Engineer: The target is a Rieske domain-containing protein from unclassified Candidatus Heimdallarchaeota. The site mixes greasy and polar side chains across strands and loops. How can a helical minibinder cover the former without stranding the latter?

Target sequence: MGFIPVIHMTELVKVGNISDFKENELTSFNVEGIELMGTIIDGQYHVTSRICSHKYFDLTKGHYADGFVTCTLHTSIFNIESGDALNPPATENIEIYQTVIENDFVYINIA

Starting binder: NLKNLSKKEKKELKKREKEREMLEDRKETLKEVYRVFKKKNEKKPSDSYENILKDIEYFIKETEEMLAAL

Here is the predicted structure of the unmutated complex.
């Protein structure tokens, strides 16, 4: 019968259709009050926060290529795959989300 | 004479050295990313690559200036 796992490994939130994601381009999403962006890198769907960790800045307005996005306000660059910032590391990372593809939709795990 | 640093001075020197290591690592990483995009832009020129390259050049220069100020 009903057992509720404490881990909550399956708390999934729908982000959008796979057709909303593009290679070499960032797409904005707003999901349950979370400001997100998404793209496709090497056939994999990636979703991250689109807010720069230094100051409120929408990273979809920066320059993007092949998994890196610049924050034009703070002269920062982020690796979309790892969430790492290239200026001072670890203290300024952006949030990345694990993705799941189901029935042509991209979901993220918020647990 | 610099032989007998105070406890506070030793802590500050260690903090500065840690910051230097972080900035050197940042510079090296930026140079590696620059080389990747430079090669991509040479093979298939694009405005996206050029924009990223210009940004990275500025970020490297900023990092070098920060290192020089330590």
């Amino acid at each position: 019968m009903g057992f509720i796992p404490v881990i909550h490994m399956t708390e999934l939130v729908k982000v959008g259709n796979i057709s909303d994601f593009k290679e070499n381009e960032l797409t904005s999403f707003n999901v349950e009050g979370i400001e997100l962006m998404g793209t496709i890198i090497d056939g994999q769907y990636h979703v991250t926060s689109r807010i720069c960790s230094h100051k409120y800045f929408d990273l979809t307005k920066g320059h993007y290529a092949d998994g890196f996005v610049t924050c034009t306000l703070h002269t920062s660059i982020f690796n979309i795959e790892s969430g790492d910032a290239l200026n001072p590391p670890a203290t300024e990372n952006i949030e990345i989300y694990q993705t799941v593809i189901e029935n042509d939709f991209v979901y993220i795990n918020i647990a | 004479n610099l032989k007998n640093l105070s406890k506070k001075e030793k802590k500050e020197l260690k903090k500065r050295e840690k910051e230097r290591e972080m900035l050197e690592d940042r510079k090296e990483t930026l140079k590696e990313v620059y080389r990747v995009f430079k090669k991509k832009n040479e093979k298939k020129p694009s405005d996206s690559y050029e924009n990223i390259l210009k940004d990275i050049e500025y970020f490297i220069k900023e990092t070098e200036e920060m290192l020089a100020a330590l």

Analyst: All structures and binding outcomes here are computed, with no experimental support. The binder's first helix starts against target F68 and the loop around L86, while its second crosses target H63, T70, T75 and I77. Both reach target D66. Each variant is compared with the parent sequence, the best binder so far.

Engineer: What does K40Q do in the first helix?

Analyst: It is predicted to weaken binding. The lysine forms a salt bridge with target D66, which neutral glutamine cannot, and the variant has no reliable placement on the target. K40 stays.

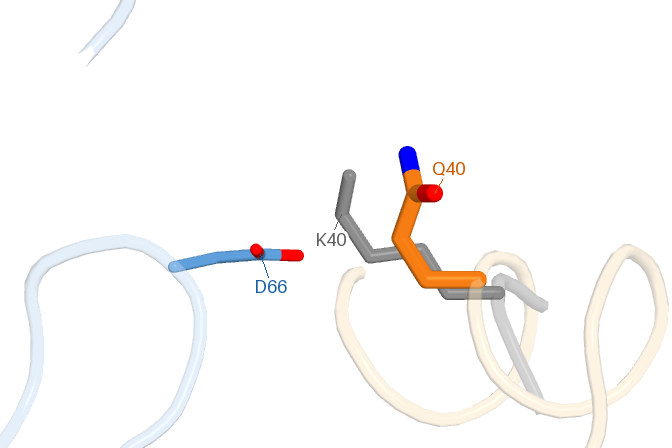
K40Q overlaid on the parent's pose near target D66, with the old side chain gray, the new one orange and the target blue. Dashes in these pictures mark polar contacts in a single prediction; the text counts only contacts that most of the models share.

Engineer: And F59I, in the second helix?

Analyst: That mutation is expected to enhance affinity and is carried forward. Phenylalanine lies against target T70, T75, S76 and I77. Isoleucine keeps T75 and I77 and reaches N87, although binder I56 loses target I77. The smaller, branched side chain may fit this surface better.

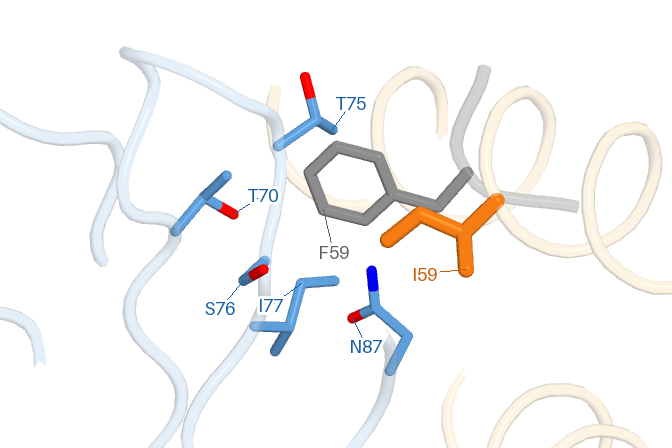
F59I with target T70, T75, S76, I77 and N87.

Engineer: What about V36A in the first helix?

Analyst: Predicted binding is essentially unchanged, so valine remains. Neither side chain makes lasting contact with the target.

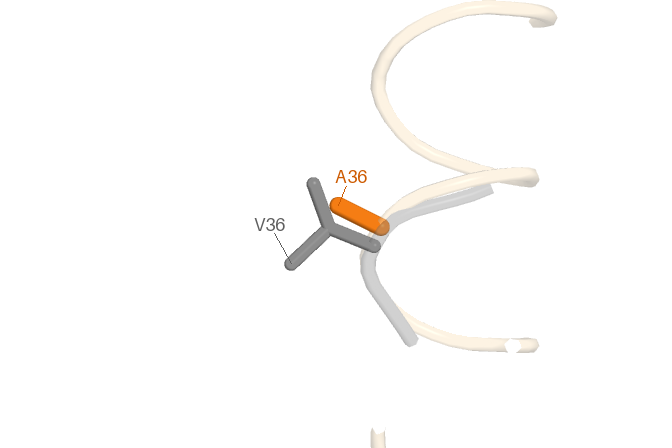
V36A, with no target residue near enough to draw.

Engineer: Suppose the second helix takes S48A and N51L together?

Analyst: Expected affinity stays about level, and neither is kept. Position 48 only grazes target Y64 and A65 either way, and leucine rests against target H63 as asparagine does.

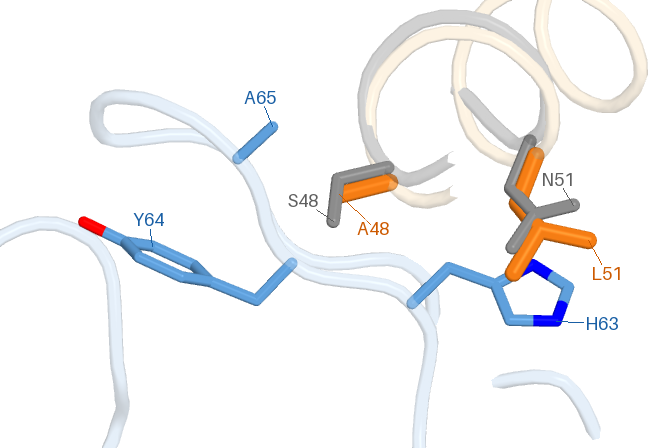
S48A and N51L with target H63, Y64 and A65.

Engineer: How about R26K in the first helix with D55G in the second?

Analyst: The pair is predicted to weaken binding greatly and is dropped. In the parent sequence, R26 touches target L86, while D55 hydrogen-bonds to target H63 and T70. The variant finds no dependable pose. Glycine cannot make those bonds and may loosen the helix, but the mutations' effects are not separated.

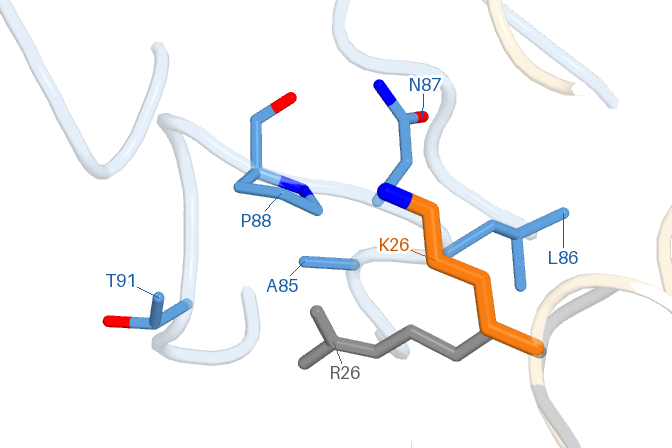
R26K overlaid on the parent's pose, with target A85, L86, N87, P88 and T91.

Engineer: What happens with S48T alone?

Analyst: It is expected to reduce affinity sharply, so serine stays. Serine merely brushes target Y64 and A65, yet threonine leaves the binder's placement uncertain. Those light contacts do not explain it. Since alanine is tolerated, threonine's branching may be the difficulty.

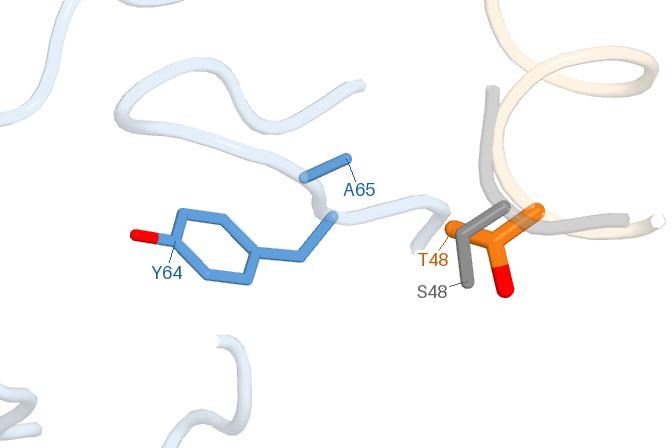
S48T with target Y64 and A65.

Engineer: And next door, Y49D?

Analyst: This is predicted to weaken binding and is set aside. Tyrosine lies against target A65 and hydrogen-bonds to D66, whereas aspartate just skims target H63. The binder shifts, gaining some contacts while its F37 loses target D66 and F68. Repulsion from acidic D66 may contribute.

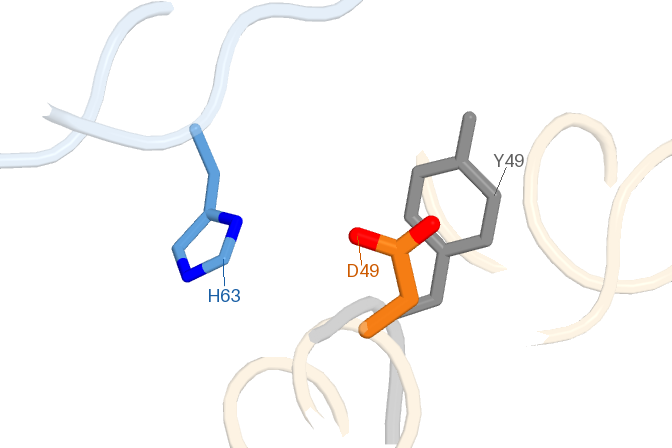
Y49D near target H63, with the old binder overlaid on the new pose.

Engineer: What does D55E do?

Analyst: It is expected to reduce affinity, so D55 remains. Glutamate hydrogen-bonds to target T75 instead of H63 and T70, the pose moves, and binder K40 loses its salt bridge. The charge is the same, which suggests that side-chain length matters here.

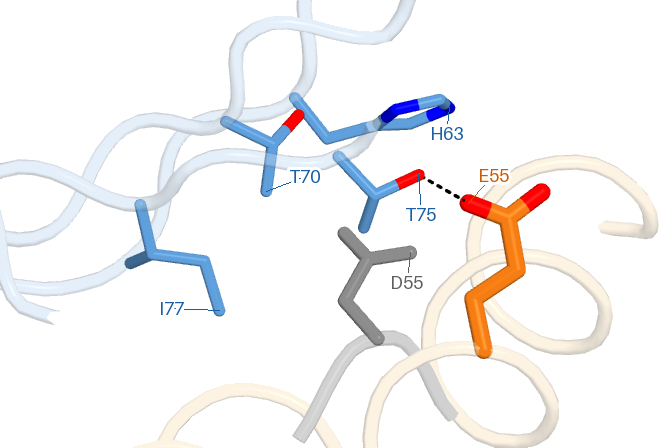
D55E with target H63, T70, T75 and I77.

Engineer: How do N51I and Y58W fare together in the second helix?

Analyst: They are predicted to weaken binding and are not kept. Position 51 still meets target H63, and position 58 still meets target T75. Binder I52 loses target Y64, perhaps through altered packing, but neither mutation can be singled out.

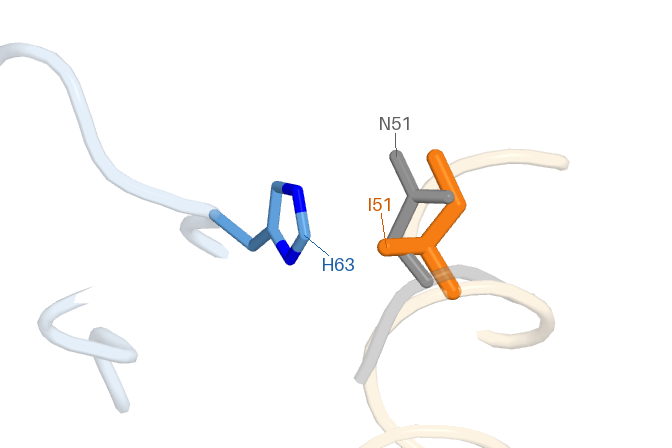
N51I with target H63.

Engineer: What about M66Y, late in the binder's second helix?

Analyst: It is predicted to strengthen binding and joins the parent sequence. Methionine touches target P88, whereas tyrosine has no persistent target contact. Binder I56 regains target I77, so the benefit may be indirect, though the contacts leave the cause unclear.

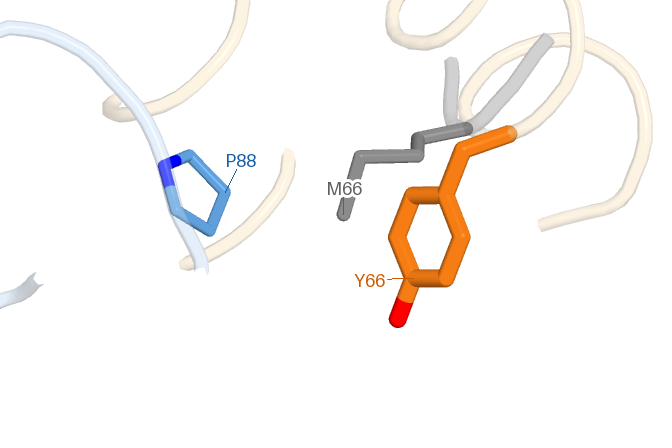
M66Y with target P88.

Engineer: And I56V in the same helix?

Analyst: Little change in affinity is expected, and isoleucine stays. Both side chains reach target I77. Binder R26 gains contacts, including a hydrogen bond to the backbone of target L86, while binder L23 loses target P88.

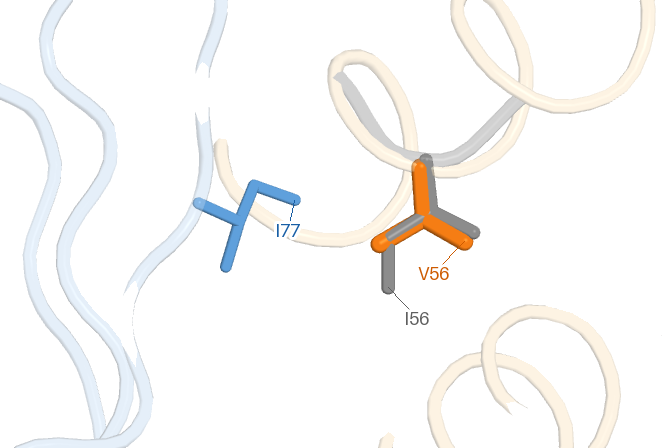
I56V with target I77.

Engineer: What does K40Q do in the current parent sequence?

Analyst: This time predicted binding holds about steady, and the mutation is not adopted. The salt bridge to target D66 disappears, binder L30 gains target I77, and binder I52 trades target H63 for A65 and F68. That repacking may compensate, so the bridge's value seems to depend on the surrounding sequence.

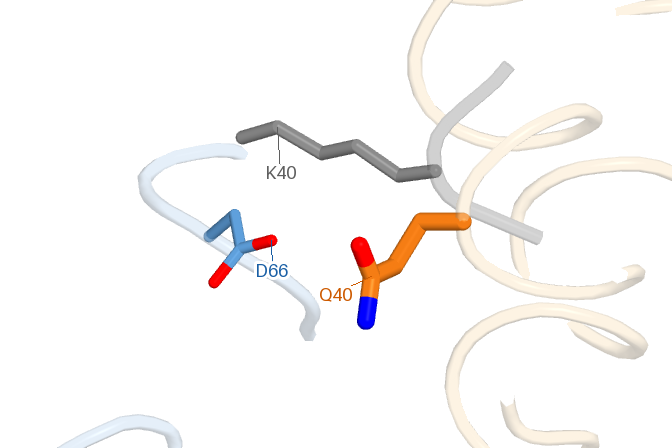
K40Q with target D66.

Engineer: Suppose R26A and I56A come together, one in each helix?

Analyst: The pair is expected to enhance affinity, and both are carried forward. Position 26 moves from target L86 to N87, while A56 only grazes target I77. Binder T29, L30 and K40 gain packing against target L86, I77 and D66, respectively. Smaller side chains may let their neighbors settle closer, but neither mutation earns the credit alone.

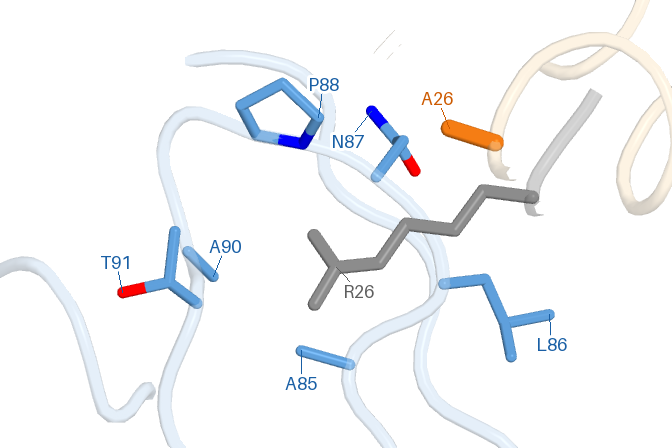
R26A with target A85, L86, N87, P88, A90 and T91.

Engineer: What follows from A26R with T29A in the first helix?

Analyst: That variant is predicted to weaken binding greatly and is discarded. Arginine touches target L86 instead of N87, position 29 loses target L86, and binder L30 loses target I77. This undoes much of the recent packing, though either mutation could be responsible.

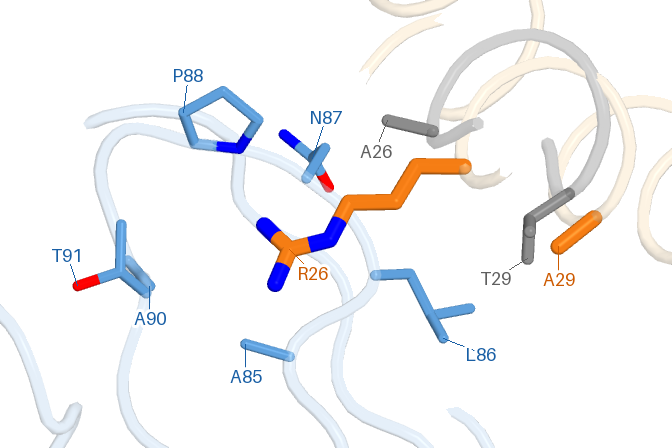
A26R and T29A with target A85, L86, N87, P88, A90 and T91.

Engineer: How does D55N fare?

Analyst: It is expected to reduce affinity severely, so aspartate is retained. D55 hydrogen-bonds to target H63 and T70, while the asparagine variant has no trustworthy pose. The two are similar in size, so the charge or the paired acceptor oxygens probably matter.

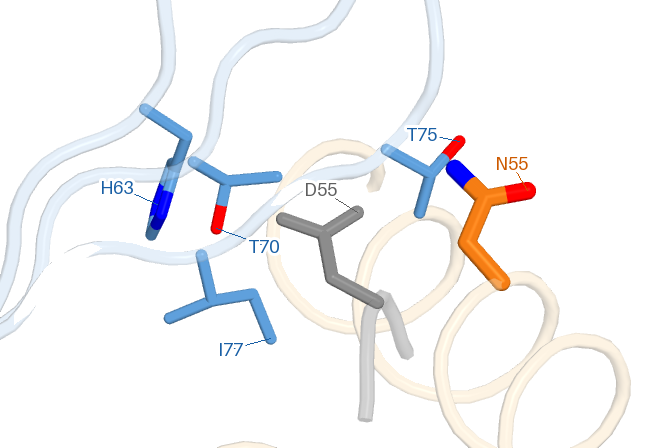
D55N with target H63, T70, T75 and I77.

Engineer: And Y49R?

Analyst: Binding is predicted to be about the same, so tyrosine stays. Arginine replaces the hydrogen bond to target D66 with a salt bridge and gives up target A65, which binder I52 picks up. Binder K40 loses its packing against D66. Unlike aspartate, both tyrosine and arginine can donate hydrogen bonds to that acid, which may explain the tolerance.

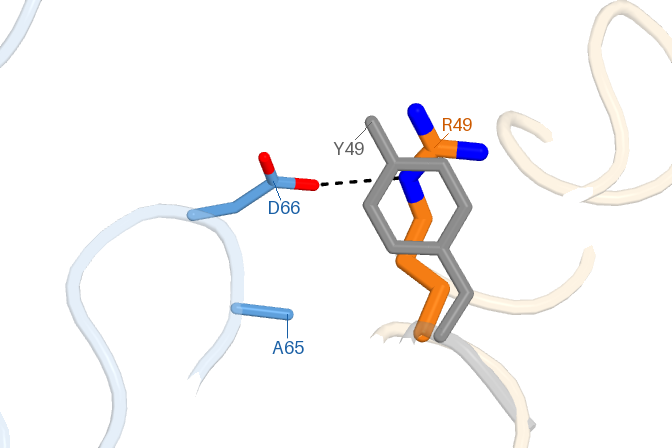
Y49R with target A65 and D66.

Engineer: Which design comes out best overall?

Analyst: The one carrying R26A, I56A, F59I and M66Y. Together they are predicted to strengthen binding greatly over the start, and the interface is modelled with confidence.

Final binder: NLKNLSKKEKKELKKREKEREMLEDAKETLKEVYRVFKKKNEKKPSDSYENILKDAEYIIKETEEYLAAL

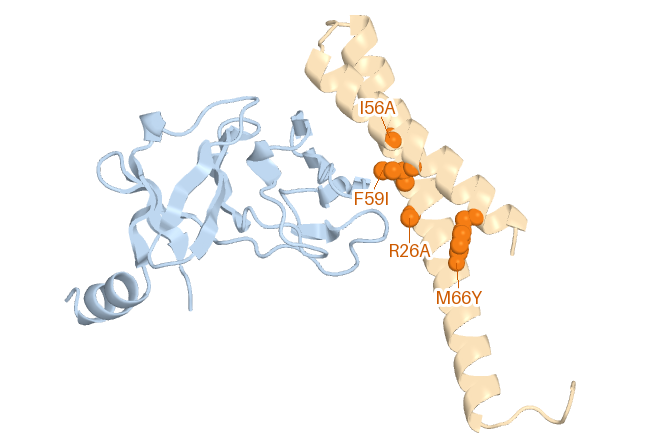
The final complex, with the target pale blue, the binder pale orange and side chains that differ from the start as orange spheres.

Engineer: So what does this target want from a binder?

Analyst: The predictions favor aspartate at binder position 55, a short carboxylate facing target H63 and T70. Beside target D66, they favor tyrosine or arginine at 49 and, depending on context, lysine at 40.

Around these polar contacts, the modelled interface is largely hydrophobic packing. Binder V33 and F37 cover target F68, binder L30 and I59 meet target I77, and binder L23, A26 and T29 line the target loop from L86 to P88. Isoleucine is preferred to phenylalanine at 59, alanines at 26 and 56 are favored as a pair, and tyrosine at 66 helps without steady contact.

The predictions argue against lengthening or neutralizing binder D55, an acid at 49, threonine at 48, and the pairs N51I with Y58W and A26R with T29A.